The target is the bacterial large ribosomal subunit protein uL11.

Target sequence: MAKHIIAVRRLILNAGKATPAYPVGPILGTYGINLGIFVKDYNAQTAALAGYEVPVEVTIYTDRSFTMRVLQPTVASLLRHAAGIKKGASEPGRQKAGRITREQLRHIAERKMAEFSVIDLAGAEKVVAGTASSMGIEITN

Starting binder: SDDDDNAQLEFIDDLVVEAYEAMKDPEAAEALKRAYIKRGLLSAEQAEALVELVYEFKERGIDPNEILEALARLQ

Structure prediction before any mutation:
Amino acid sequence: MAKHIIAVRRLILNAGKATPAYPVGPILGTYGINLGIFVKDYNAQTAALAGYEVPVEVTIYTDRSFTMRVLQPTVASLLRHAAGIKKGASEPGRQKAGRITREQLRHIAERKMAEFSVIDLAGAEKVVAGTASSMGIEITN
Amino acid sequence: SDDDDNAQLEFIDDLVVEAYEAMKDPEAAEALKRAYIKRGLLSAEQAEALVELVYEFKERGIDPNEILEALARLQ
């Protein structure tokens, strides 16, 4: 019997630190795939990205097998690393949690543009700039 | 065939993740909605409703995985 896709799901996980607990279990567990195998594979593929939040796209088939596609880190995590701030540091930093240059912002936008559907570079830069502003990250020359 | 139906199911999660990463900026939101409508996967009304929901949750500090979990439960 040929297998068919029954679902395609995305999750946002901490690179190298996935477990079968939340959010993996609640999002993927209803499909009956082997969550242990999933987390091992995700962690192996994202080991070099430790410290980033990295989304993954999971394709699930009728025989309960799956494939995965690891995506680029989230804009928020790319900004945190570029600004040199730790996860959660934006909470204690009132209005100024960190700084990035416009060149760093453009590099992040270019990196994410390949994954965004039909968003040109100007649109991608607006997304990254808006996220930086919401995190209290200043953009300098 | 069944491949077309499965393709339609994948885009809700994609839109949630992409919308959550975007700031609530009218130009960015409009570009995102146009991309999903152009691909024929969501109506204009569906895309608008979903993007607005994601932005509301983001402003409330709700984790995007909570949105994705809620969608899984609607099955």

All structures and effects described here are computed from models of the binding interface, not measured.

Round 1 makes the substitutions E10H, E21Y and N65L in the starting binder, our first reference, which has no reliably placed contacts. The set is predicted to weaken binding. The variant cannot be placed with confidence either, so contacts offer no explanation.

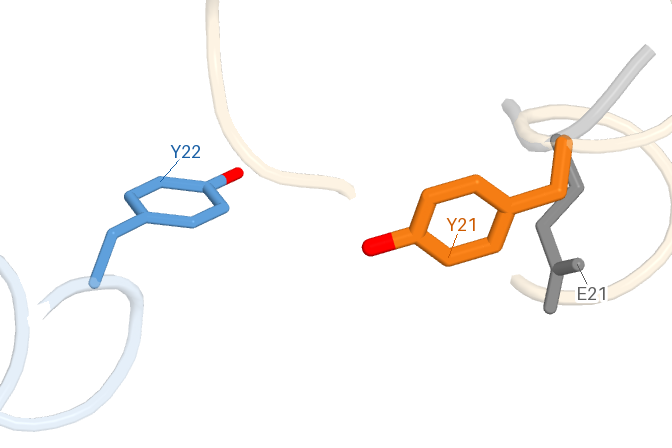
E21Y near target Y22, with the old side chain gray, the new one orange and the target blue. These views use one predicted model apiece and draw its polar contacts as dashes; the text counts only contacts that most of the models share.

Round 2 tries N6D, A44P and N65D, again with no known contacts to lose. Affinity is expected to fall. The binder's position remains uncertain, as does the cause.

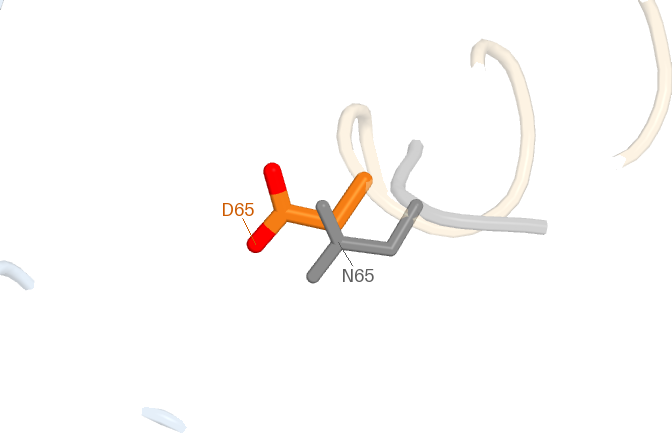
The binder's N65D substitution, with no target residue near enough to draw.

Round 3 introduces L9Q in helix 1, K24A in the following loop and A31V in helix 2, where the old residues have no established partners. Binding is predicted to strengthen, and this becomes the reference. The binder now docks in a defined way, with Q9 against target R9, A24 against target G130, and V31 against target G123 and K126. Glycines leave a helix surface open to close approach, which plausibly suits compact nonpolar side chains, though no substitution is tested alone.

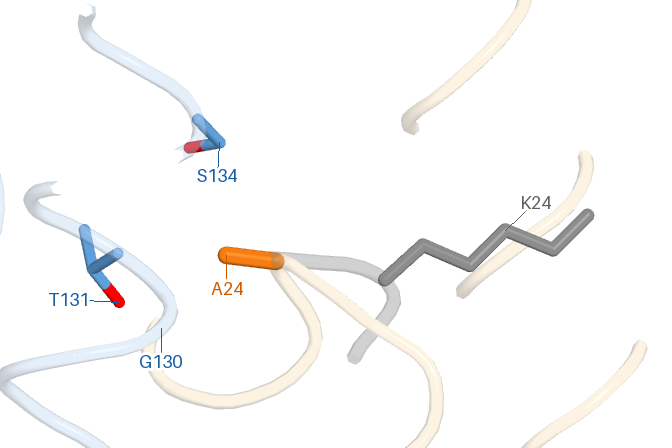
K24A beside target G130, T131 and S134.

Round 4 combines A22E, K38L and Q75L. Binder A22 rests on target V127 and K38 on target I119, while Q75 has no lasting partner. The combination is expected to reduce affinity sharply. Reliable docking is lost, perhaps because glutamate brings a charge against nonpolar V127.

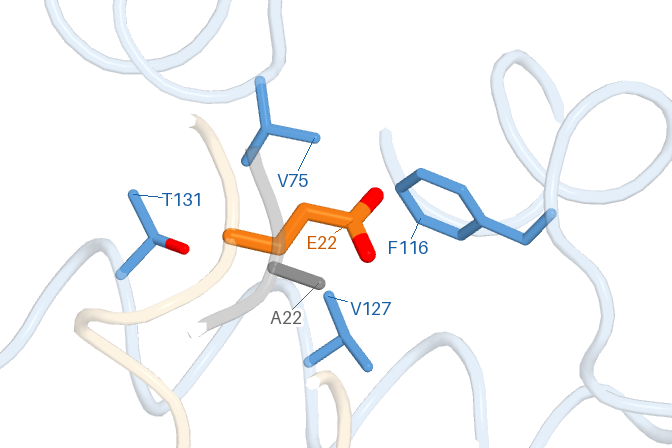
A22E among target V75, F116, V127 and T131.

Round 5 tests E21R, Y36S and N65L. Binder E21 touches target T74, forms a salt bridge with K112 and hydrogen-bonds to V75 and T131. Binder Y36 meets target S117, and binder N65 hydrogen-bonds to the backbone of target I12 while touching P23 and I27. Predicted binding is much weaker, and no clear placement survives. Reversing a charge and removing a hydrogen-bonding amide could each disrupt a polar anchor.

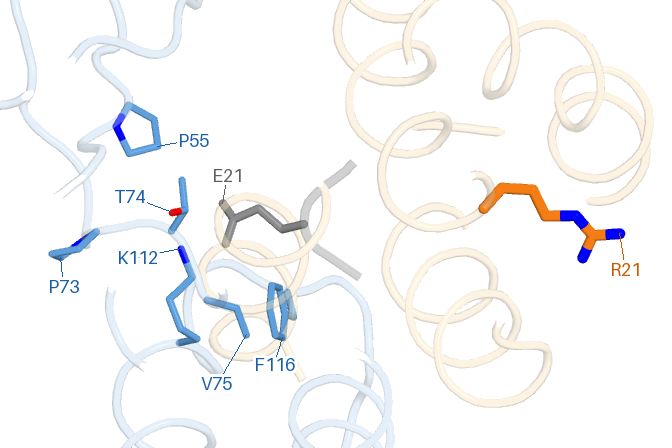
E21R with target T74, V75 and K112.

Round 6 makes E18A, Y20R and L68V. Binder E18 lies against target F116 and hydrogen-bonds to S117, binder Y20 covers target I12, and the L68 backbone bonds to target R9. These substitutions are expected to reduce affinity greatly. Docking becomes uncertain, possibly because alanine cannot keep glutamate's hydrogen bonds and arginine is a poor partner for isoleucine.

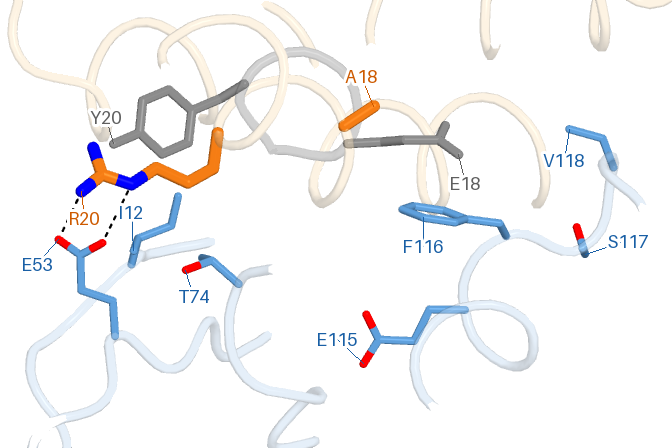
Y20R and E18A near target I12, F116 and S117.

Round 7 brings E21F, N65H and E69D, altering the same two polar residues as round 5 and a glutamate that touches target P26. A large loss of affinity is predicted, with no dependable new contacts. The rings at binder positions 21 and 65 probably cannot reproduce the original hydrogen bonds.

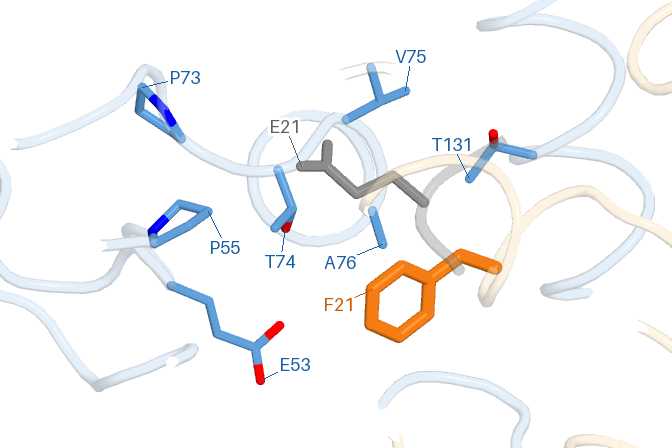
E21F beside target T74, V75, A76 and T131.

In round 8 the substitutions are A19V, D25S and E69D. Binder A19 has no regular partner, D25 grazes target G130, and E69 meets target P26. They are predicted to weaken binding. The binder loses its defined position, which these modest contacts do not explain.

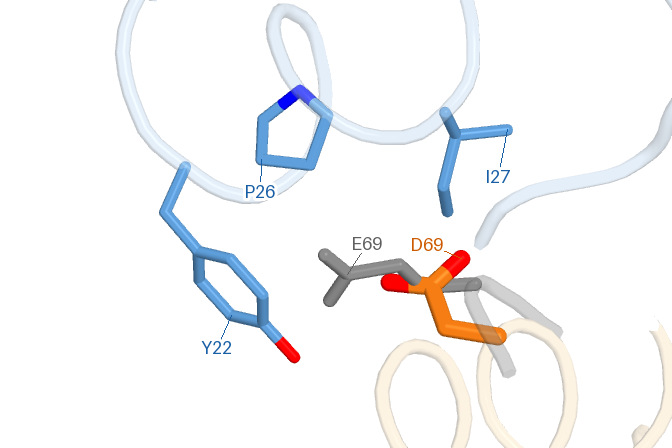
E69D near target Y22, P26 and I27.

Round 9 applies A24I, E27Q and N65H. Binder A24 sits on target G130, E27 pairs with target K126, and N65 bonds to target I12. Affinity is expected to drop steeply, and the docking is unresolved. Crowding at the glycine, a lost salt bridge or a disturbed hydrogen bond could each contribute.

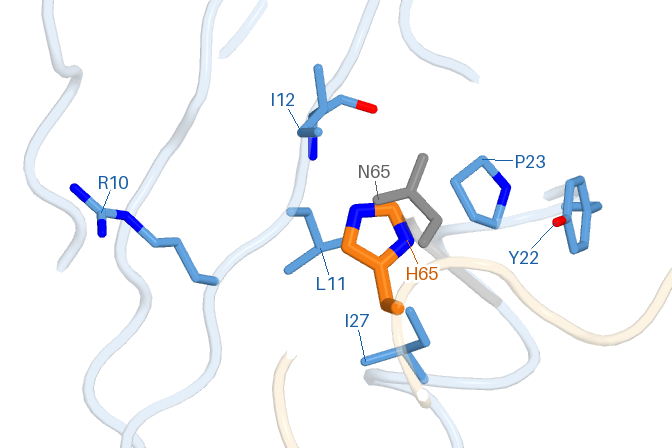
N65H among target I12, Y22, P23 and I27.

Round 10 makes E10S, D13F and M23A. Binder E10 touches target V8 near the like-charged E57; binder D13 forms a salt bridge with target R9 and bonds to the target's R10 backbone; binder M23 has no steady contact. Predicted affinity is essentially unchanged, so the reference stays. S10 now hydrogen-bonds to target E57, and F13 lies along both target arginines. Relief of repulsion may offset the lost polar contacts.

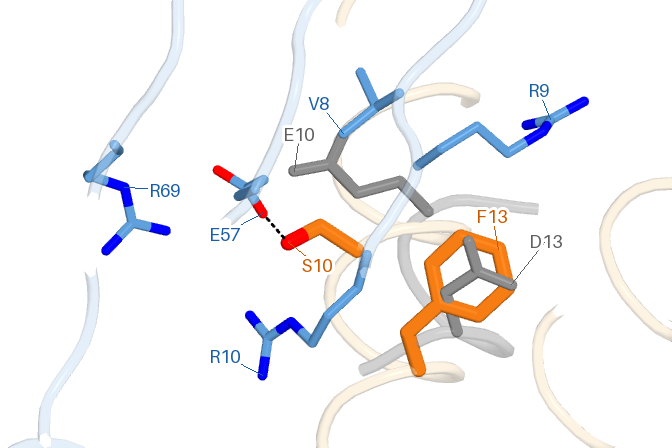
D13F and E10S with target V8, R9, R10 and E57.

Round 11 tries R39H, D63M and P64N. Binder R39 touches target S117, D63 hydrogen-bonds to target Y22, and P64 rests on target I12. The trio is expected to reduce affinity. No trustworthy placement emerges, and methionine's inability to replace the aspartate's hydrogen bond is one possible cause.

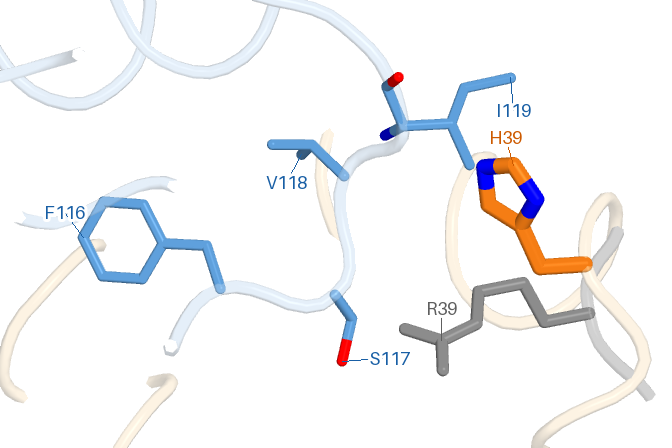
R39H near target F116, S117, V118 and I119.

Round 12 introduces L15Y, A24N and D63Y. Binder L15 has no consistent partner, whereas A24 meets target G130 and D63 meets target Y22. Binding is predicted to weaken, and the docking is again undefined. Larger side chains may fit poorly at those two contacts.

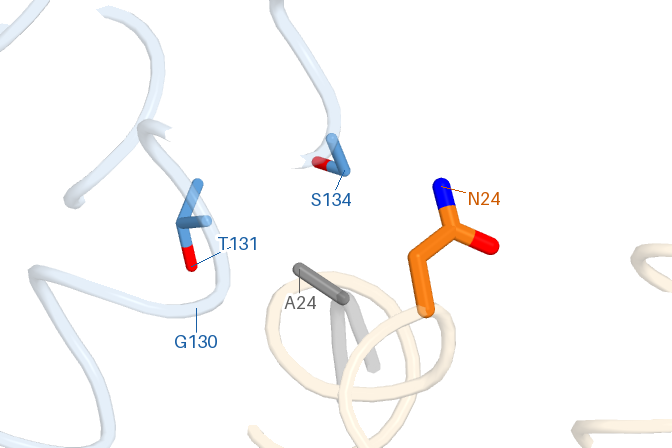
A24N beside target G130, T131 and S134.

Round 13 combines E10R, E69D and L71V. Binder E10 sits near the negative target E57, E69 touches target P26, and L71 makes no steady contact. The set is expected to enhance affinity greatly and becomes the reference. The binder shifts, gaining salt bridges from its R10 to target E57, D69 to target R9 and E18 to target K112, while its D13 releases target R9. Turning repulsion into attraction probably helps, although binder R10 now neighbors the positive target R69. E69D also appears in two unfavorable sets, a reminder that outcomes belong to whole combinations.

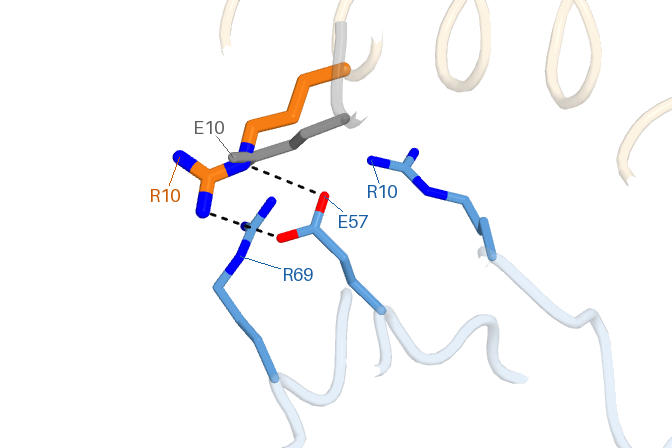
Binder E10R with target R10, E57 and R69.

Round 14 tests N6V, D25S and A72G. Binder N6 brushes target I5 and V8, D25 now rests on target G130, and A72 on target R9. Stronger binding is predicted, and all three are carried forward. After another shift, V6 lies against target I5, I6 and A7, S25 keeps its predecessor's contact, and G72 only skims target R9. The added nonpolar packing is a plausible contributor.

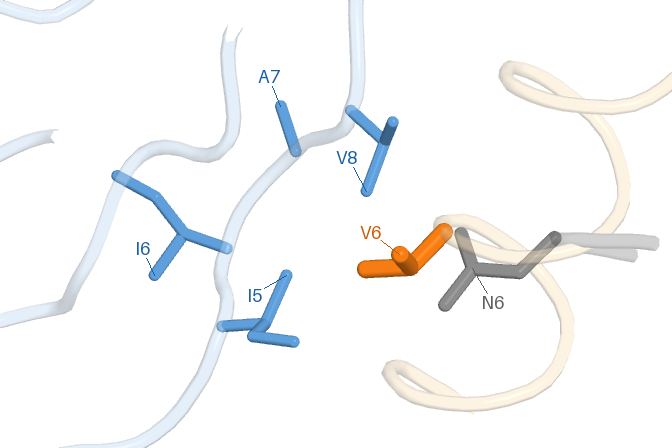
N6V alongside target I5, I6, A7 and V8.

Round 15 makes Q9L, R10A and D69E. In the reference, Q9 touches target R9, R10 meets target V8 and E57, and D69 now rests on target P26. Affinity is expected to stay about level, and the reference is kept. The new residues preserve the packing, but the salt bridge to target E57 disappears. That bridge therefore seems dispensable here, perhaps because nearby repulsions also vanish and binder V17 and Y20 gain contacts.

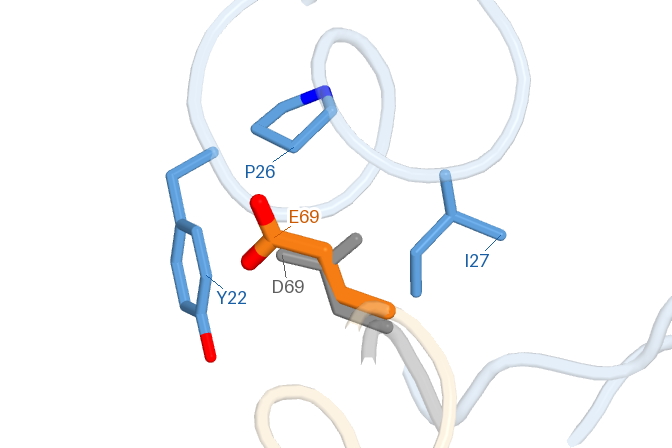
D69E near target Y22, P26 and I27.

Round 16 brings R39K, A47V and P64I. Binder R39 bonds to the backbone of target S117 and touches V118, binder A47 has no stable partner, and P64 meets target I12. The substitutions are predicted to strengthen binding, giving a new reference. I64 stays on target I12, while K39 and V47 make no lasting contact. The binder shifts so that its F11 reaches target V118 and its E21 bonds to the target's A76 backbone, though V6 loses some packing. The gain may come from this overall reseating.

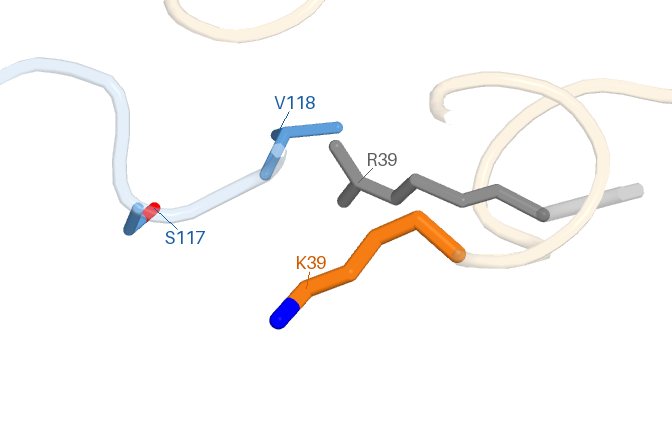
R39K beside target S117 and V118.

Round 17 tries L32Y, L68I and R73L. Binder L32 contacts target V127, L68 lies on target R10 and I12, and R73 grazes target R9. This set is expected to reduce affinity. Y32 and I68 keep the same partners and L73 has none. Despite gains elsewhere, binder V17, E18 and G72 lose contacts with target I12, F116 and R9 respectively, suggesting that the altered shapes disturb the surrounding fit.

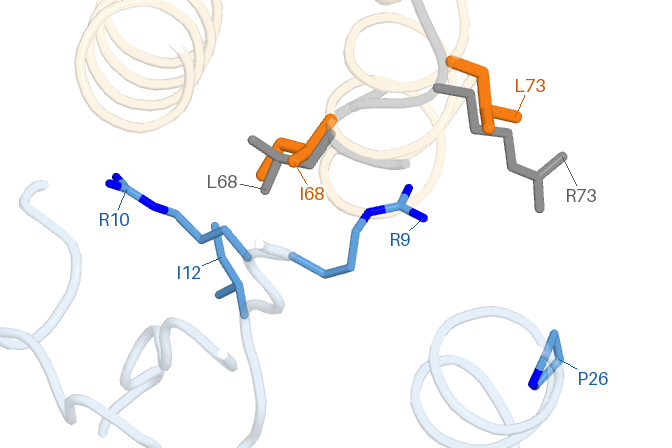
L68I and R73L with target R9, R10, I12 and P26.

The best design is that of round 16, predicted to bind far more strongly than the start: SDDDDVAQQRFIDDLVVEAYEAMASPEAAEVLKRAYIKKGLLSAEQVEALVELVYEFKERGIDINEILDAVGRLQ

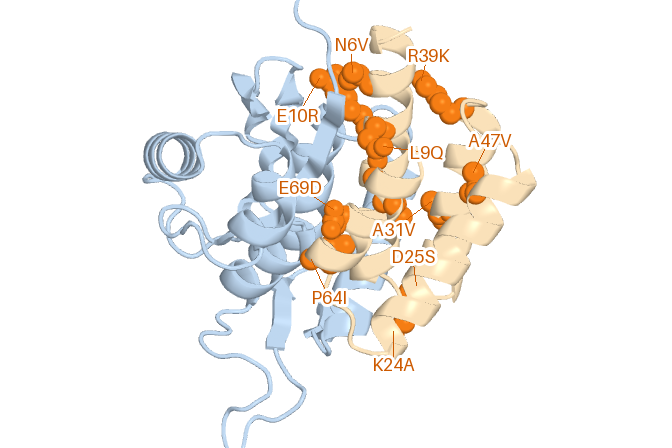
The final complex, with the target pale blue, the binder pale orange and side chains that differ from the start as orange spheres.

The predictions favor a binder with polar anchors set among nonpolar contacts. Glutamate at binder position 21 hydrogen-bonds to target T74 and the backbone of V75 and A76, asparagine at 65 to the backbone of target I12, and aspartate at 63 to target Y22. Around them, binder V17, I64 and L68 cover target I12, while binder F11, A35 and Y36 gather on target V118. Binder V31 and L32 meet target V127, and the small binder residues A24 and S25 fit against the helix bearing target G130 and S134. Arginine at binder position 10 complements target E57, although alanine is tolerated in one combination.

The models disfavor sets that replace the polar anchors, enlarge binder position 24, put a charge at 22, or swap L68 for a beta-branched residue. Since every round changes several residues together, these preferences are inferences from combinations.